# Shaping an antibody against Perkinsus adenine phosphoribosyltransferase

The surface covered by this antibody Fv was a patch of loops and helices on adenine phosphoribosyltransferase from Perkinsus, where aromatic and aliphatic side chains lay among charged ones. All structures here were computed rather than measured, so every effect on binding should be read as a prediction.

Target sequence: MNSLVSHPQLQRIARALPCVPFRGIDKFYDIQGLLSKPEIFQEAICLLEAKSRSLEPTAIVGIDARGFLLAAPIALRLGIPMVMARKAGKMPGCSHRSTYAKEYETGDSMEIQDGALNENDRVIIMDDLLATGGTMRAAASLVKEAGAKTVGYLCIVELDALKGRESLANLGGEVSCIVDQAVLDSLED

Starting antibody: VH: QVQLVQSGAEVKKPGSSVKVSCKASGGSLRNHVVHWVRQAPGQGLEWMGGILPISGSTDYNQRFKGRVTITADESTSTAYMELSSLRSEDTAVYYCARDLLSGTSLYAPAYWGQGTLVTVSS VL: DIVMTQTPLSLSVTPGQPASISCRSSQSLLNDDMVQNLHWYLQKPGQSPQLLIYFAEFRASGVPDRFSGSGSGTDFTLKISRVEAEDVGVYYCMQSYESPFTFGQGTKLEIK

A model of the two together, with the target as the first chain:
């Protein structure tokens, strides 16, 4: 992803992300900053769409909740289904799948609707942020349980210090993020 | 690598105020939270508050009852902590620390100043 | 306020032997993005604290690989596989999950 983004585009997208009031902050990367700038949001969506097309996906899995905001427009532009990977603890559906809770020692779980994916699907998993990779690993496990193949993990921001890319390395699929820590650090200059 | 240099030791009387400075070199404070942490003699670490210099946003440990004021001057890469209405139990070493990550609300104080001893004596 | 409880408060170790320090928080430090908001610091005698481990498991730059961190939720552990003389000092855990950020009481490590 970073190799596809021109330097000025990376700078514009990265500058839109940190809209962070210190006190009372409930987010560590505030996608709202990007959403509030439609031209820059469109640039980010176009980059993720181009990378998605290169992987030839049949479905996009968006992670609850901020991943939905990326997955829906991209799936629409590609003409393929979007599937929600929802946190299941409070709102079980009529059909759902048990998920792995090892990374979620708090008892949280993730689910996708039964029948939303099958063995012929090539899946891209999307979220706004790749930190430790815990949520993307949980989503990849659901994709595997459905018999489908994960071909990519796409995000806006990667926090390299938290080794999320490395934690996904043995699961198959290509990890691609628009902005990494090197780009974020360059904004300090 | 960023280095933080703090102002020198101070001796203060009860009821007065102290303002400690924290200047960065070899890196920026602009988009990193600067934390203030104190350590009374022979005791542990106590977080006092912090500031994000680019926005001026602050957060304070309410234990200090509004006696602490944290400011920053991003043009000089300097943060300040002022503690008012000093008491003898405010005798401590005061540290500034810049956070590890820029542009996030994930906090991990990472690069620490050398500390400033503030002695409050009657 | 989140209370951070360290055990033991004091540890005497023969050089070359392992050491383990526990930190327990009064509530989970895991956030919605699966980040454990727990950090470990070493304060060597007469020095400022230095970051050893951030977000429970990641080693800070320049920290020897004999230091490792683990745990999740409320229970965290710092391990030193082979203690060296330079490891003497006080070890602190810290949470950054919610304000005010709080430290454990400290664990003093000494060489026997």

Antibody residues are marked HC (heavy chain) or LC (light chain) and numbered sequentially along each chain. Unmarked residues belong to the target. At the start, the HC loops met F22, F28, Y29, D185 and E188, while the LC reached R66, Y104 and the stretch from A161 to K163. Each step was made from, and compared with, the best design so far, called the reference.

## 1. HC G103F

HC G103F, in CDR-H3, was predicted to improve binding. The glycine had only grazed P18, F28 and Y29, whereas the phenylalanine lay against F28 and L184, probably burying more nonpolar surface. Elsewhere, HC D59 moved from F22 to G24 and I25. This variant became the reference.

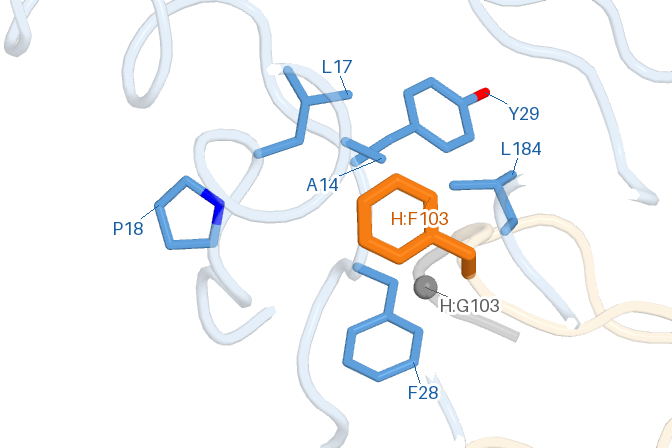
HC G103F, with the old side chain in gray, the new one in orange and target residues, including F28 and L184, in blue. The close-ups each come from a single predicted structure, whose polar contacts are dashed; some don't hold up in repeat predictions, and the text doesn't count them.

## 2. HC T104V and LC D33W

HC T104V with LC D33W left the modeled hold on the target far looser, and both were discarded. In CDR-H3, valine kept the threonine's contact with L159 but lost Y29. In CDR-L1, tryptophan kept L129 and reached F28, but gave up the aspartate's salt bridge to R66. The pose also shifted. Losing the charge pair was a plausible cost, although neither substitution was tested alone.

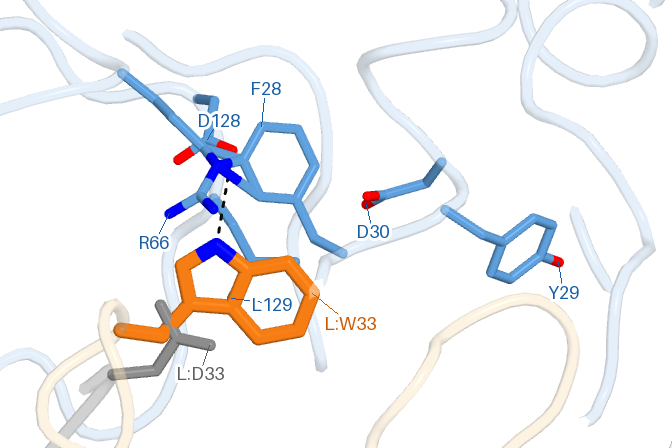
LC D33W with target residues F28, R66, D128 and L129.

## 3. HC L106I

In the modeled complex, HC L106I was predicted to bind less favorably than the reference and was dropped. This CDR-H3 leucine had rested on L159, while isoleucine only brushed L159 and L162. Nearby, HC T104 also lost L159. The two side chains are equal in size, so branching closer to the backbone probably spoiled the fit.

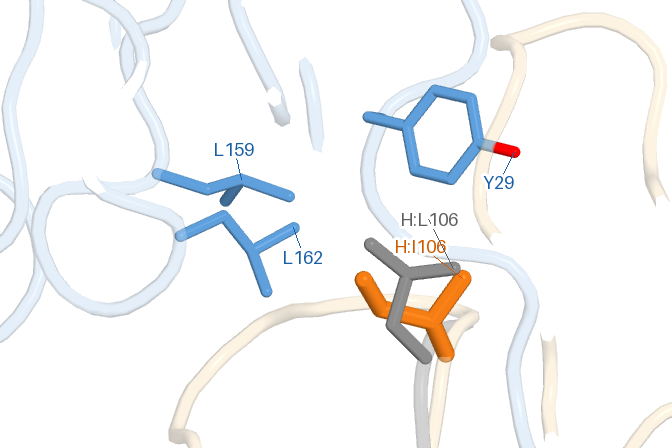
HC L106I with target residues Y29, L159 and L162.

## 4. HC G50A and HC D59I

The predicted effect of HC G50A with HC D59I, both in CDR-H2, was to improve binding. In a shifted pose, alanine met F28, where glycine had hardly reached I25. Isoleucine exchanged the aspartate's contacts with G24 and I25 for P21, D26 and F28. HC V33 also closed on F28, and the backbone of HC N31 formed a hydrogen bond to Y29.

A nonpolar cluster around F28 seemed to outweigh lost hydrogen bonds from HC S102 to Q181 and the approach of HC R30 to the similarly charged R15. Both substitutions entered the reference, with their separate contributions unknown.

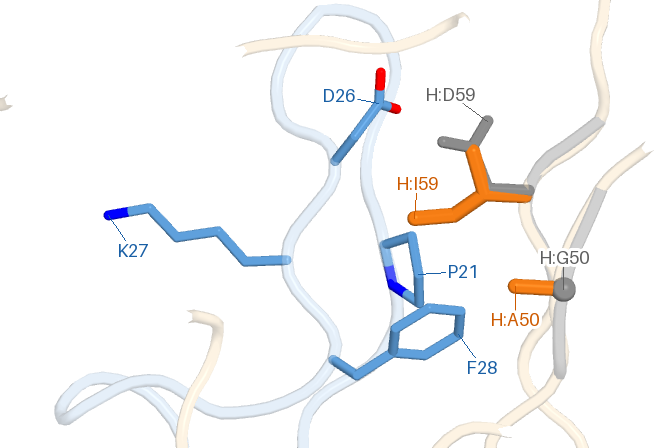
HC G50A and HC D59I with target residues P21, D26, K27 and F28, the old binder overlaid on the new pose.

## 5. LC M34H

LC M34H, in CDR-L1, loosened the predicted hold and was set aside. Like methionine, histidine lay against Y104, G134 and T135 and made a backbone hydrogen bond to T132, so the local contacts did not explain the result. The cost may have arisen farther away, since the pose shifted, parting HC A50 from F28 and breaking the bond from HC N31 to Y29.

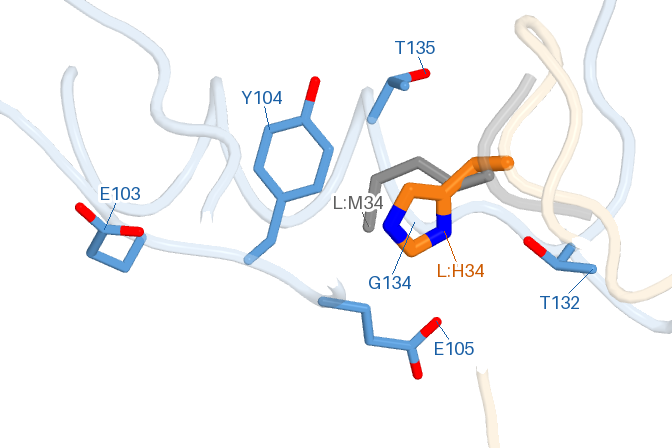
LC M34H with target residues Y104, T132, G134 and T135.

## 6. HC I59D and HC F103R

The variant with HC I59D and HC F103R was predicted to bind less favorably, so the reference stood. The restored aspartate lost the isoleucine's contacts with P21, D26 and F28 and merely skimmed F22 and R23. Arginine retained L184 and L187 but lost the ring's contacts with A14 and Y29, and the pose moved. Each substitution put a charge where a nonpolar side chain had fitted, and either could have been responsible.

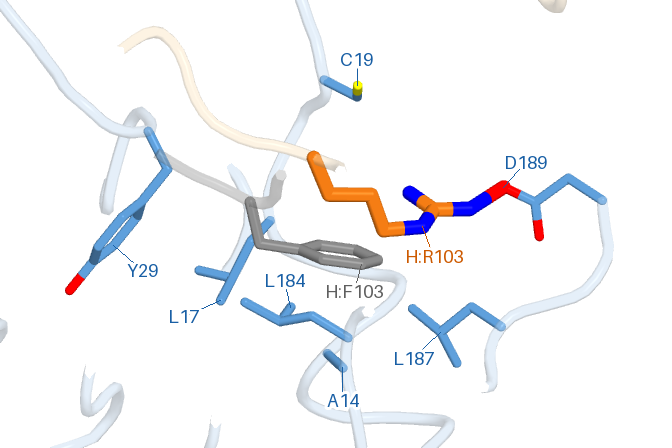
HC F103R with target residues A14, Y29, L184 and L187.

## 7. HC Y107Q

HC Y107Q, in CDR-H3, reduced predicted binding and was not kept. The tyrosine had both leaned on F28 and hydrogen-bonded to its backbone. Glutamine made no lasting contact, and HC V33 also left F28 as the pose changed. An amide can form hydrogen bonds, but it apparently lacked the reach and broad face of tyrosine.

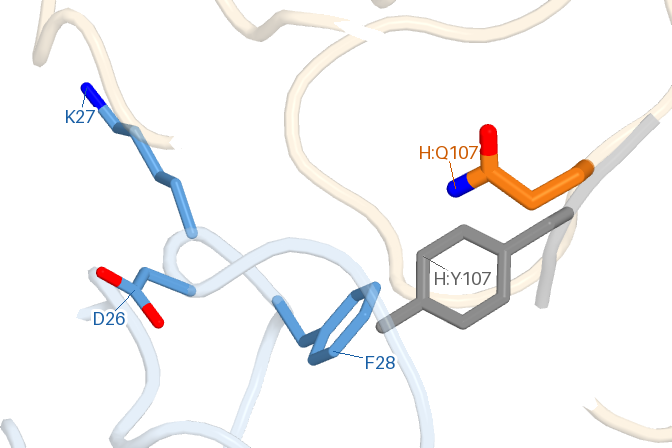
HC Y107Q with target residues D26, K27 and F28.

## 8. HC I51W and HC Y107E

HC I51W with HC Y107E left the computed hold much looser, and neither was retained. The CDR-H2 isoleucine had only grazed F28, and tryptophan found no stable partner on the target. In a shifted pose, glutamate touched I25 but lost the tyrosine's interactions with F28. That loss echoed step 7, though the bulky tryptophan may also have disturbed its own loop.

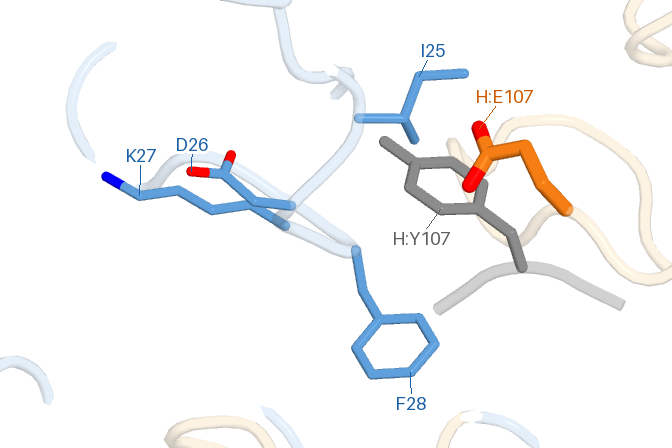
HC Y107E with target residues I25, D26, K27 and F28.

## 9. HC Y107R and LC M34D

With HC Y107R and LC M34D, the antibody was predicted to bind less favorably, leaving the reference unchanged. The pose shifted, and arginine scarcely reached I25 and replaced none of the tyrosine's interactions with F28. Aspartate kept the backbone hydrogen bond to T132 and added side-chain bonding there, but lost the methionine's fit against Y104, G134 and T135. The polar gain seemed too small to repay the packing lost across both chains.

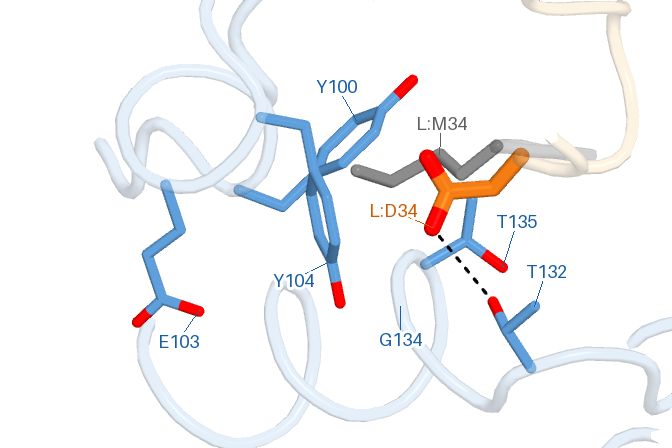
LC M34D with target residues Y104, T132, G134 and T135.

## 10. LC S99Y

LC S99Y, in CDR-L3, was predicted to reduce binding sharply and was discarded. Locally it looked like a gain: serine had touched D26, and tyrosine kept that contact, hydrogen-bonded to D26 and reached I25. However, the pose shifted, breaking hydrogen bonds from HC N31 to Y29 and from HC H32 to E188. Making room for the ring may have displaced the wider interface.

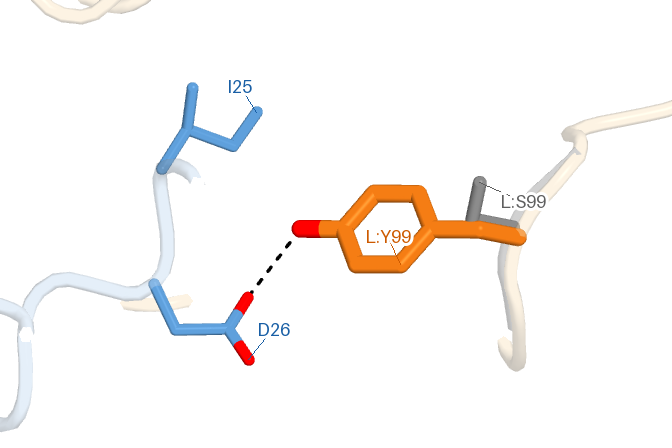
LC S99Y with target residues I25 and D26, the old binder overlaid on the new pose.

## 11. HC L29F and HC F103G

HC L29F with HC F103G tightened the predicted hold, and the pair entered the reference. Neither leucine nor phenylalanine at HC 29, in CDR-H1, made lasting contact with the target. The return to glycine removed the ring's packing against A14, Y29, L184 and L187, leaving only glancing contacts.

The gains appeared in CDR-H1. HC S28 met D185, and HC R30 formed a salt bridge with D189 and a hydrogen bond to the E188 backbone, although HC H32 lost its bond to E188. The new phenylalanine may have reshaped this loop, or the glycine may have let it settle closer. The ring favored in step 1 was thus dispensable in this changed setting.

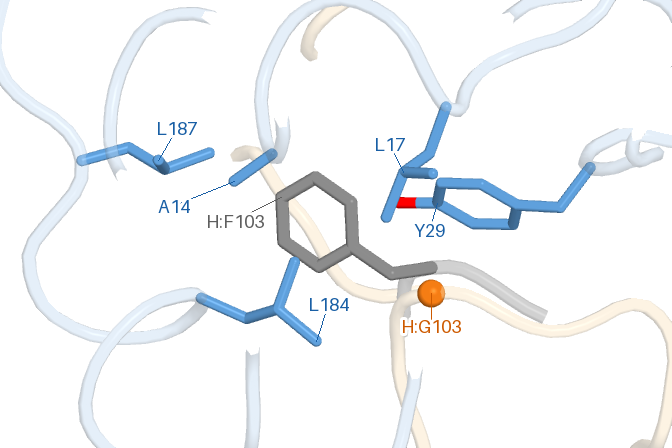
HC F103G with target residues A14, Y29, L184 and L187.

## 12. LC D33F and LC F58N

The variant with LC D33F and LC F58N was predicted to bind far less favorably and was rejected. The aspartate had paired with R66, despite lying near the acidic D127 and D128. The CDR-L2 phenylalanine had covered T132, L162 and K163. The variant could not be placed reliably on the target, so its contacts were unknown, but removing both a charge pair and a broad nonpolar contact was a plausible cause.

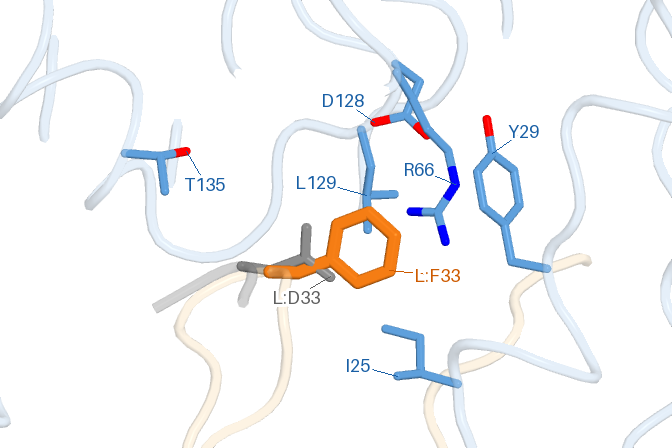
LC D33F with target residues R66, D128 and L129.

## 13. HC S102P and LC M34G

The computed effect of HC S102P with LC M34G was a large reduction in binding, so neither was kept. In CDR-H3, proline touched L159 and L184 but lost the serine's hydrogen bonds to Q181, consistent with its lack of a hydroxyl and a backbone NH. Glycine gave up the methionine's contacts with Y104, G134 and T135. HC L101 and LC V35 also came away from L162, suggesting that the damage spread.

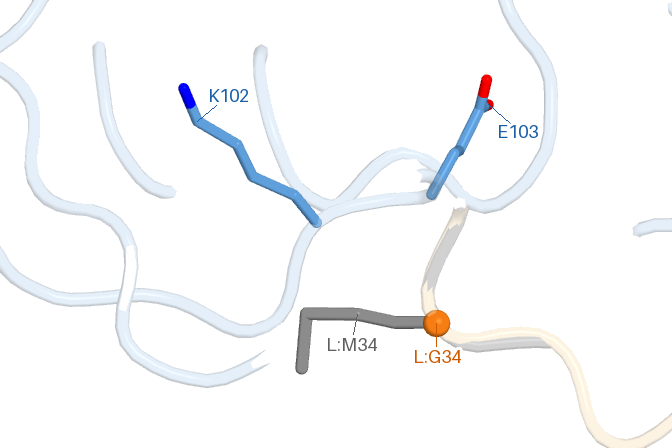
LC M34G with target residues K102 and E103, the old binder overlaid on the new pose.

## 14. HC S102A and HC G103R

HC S102A with HC G103R left the predicted hold looser, and the reference stayed. Alanine kept the backbone hydrogen bond to Q181 and touched L184 and D185, but lost the hydroxyl's bond. Arginine reached C19 and L187 and paired with D189. As the pose shifted, however, HC R30 lost its own salt bridge to D189, so the new charge pair was probably just an exchange.

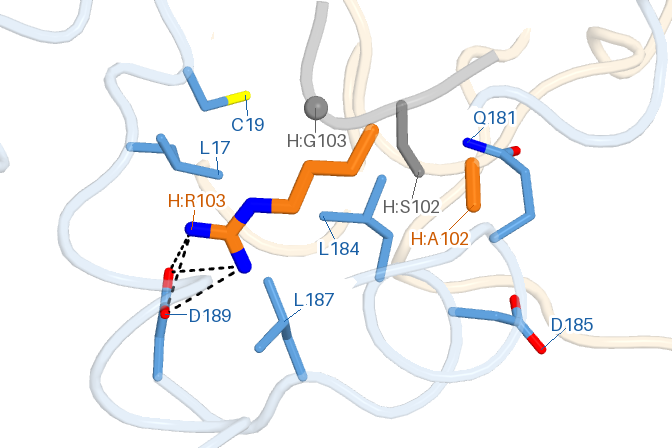
HC S102A and HC G103R with target residues C19, Q181, L184, D185, L187 and D189.

## 15. HC N31S and LC F58V

In the modeled complex, HC N31S with LC F58V was predicted to bind far less favorably and was dropped. The CDR-H1 asparagine had hydrogen-bonded to Y29, D185 and the L184 backbone, whereas the shorter serine held no stable contact. Valine kept L162 but lost the ring's contacts with T132 and K163. Both smaller side chains apparently fell short of their partners, and the cost could not be divided between them.

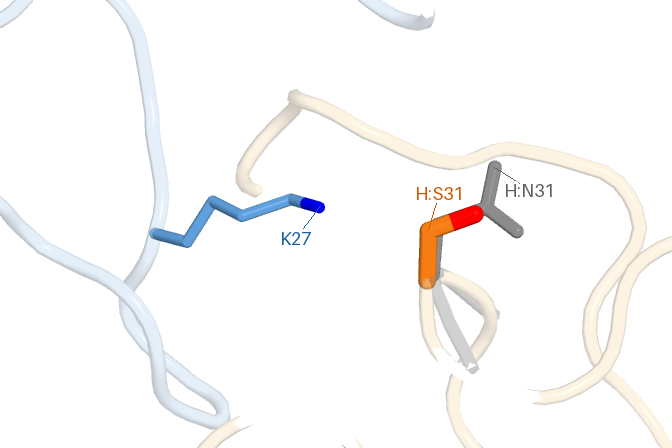
HC N31S with target residue K27, the old binder overlaid on the new pose.

## What this target wanted from a binder

The best design came from step 11 and was predicted to bind far better than the start, with a confidently modeled interface. It carried HC L29F, HC G50A and HC D59I, with HC 103 back at glycine.

Final antibody: VH: QVQLVQSGAEVKKPGSSVKVSCKASGGSFRNHVVHWVRQAPGQGLEWMGAILPISGSTIYNQRFKGRVTITADESTSTAYMELSSLRSEDTAVYYCARDLLSGTSLYAPAYWGQGTLVTVSS VL: DIVMTQTPLSLSVTPGQPASISCRSSQSLLNDDMVQNLHWYLQKPGQSPQLLIYFAEFRASGVPDRFSGSGSGTDFTLKISRVEAEDVGVYYCMQSYESPFTFGQGTKLEIK

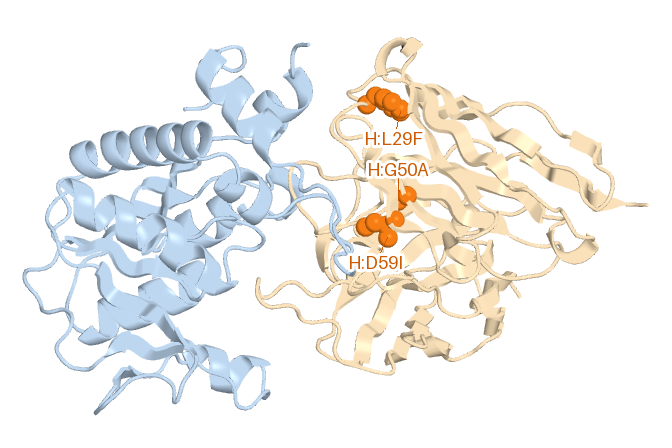
The final complex, with the target in pale blue, the antibody in pale orange and side chains that differ from the start as orange spheres.

The predictions favored a nonpolar cluster around F28, built from HC V33, HC A50, HC L52 and HC I59 and completed by the ring and hydrogen bond of HC Y107. Toward the target's C terminus they favored polar partners: HC S102 for Q181, HC N31 for D185 and a positive HC R30 for D189. Leucine was preferred to isoleucine at HC 106, while the choice between glycine and phenylalanine at HC 103 seemed to depend on context.

On the light chain, the favored designs kept an acidic LC D33 beside R66, a flexible, nonpolar LC M34 against Y104, and an aromatic LC F58 over L162 and K163. The evidence for LC D33, LC F58, HC N31 and HC S102 came only from paired substitutions.

The predictions argued against replacing HC Y107 or LC M34 with the residues tried, against tyrosine at LC 99 and, in the pairs tested, against arginine at HC 103. New local contacts tended not to pay when they came at the expense of the F28 cluster or the polar contacts of CDR-H1.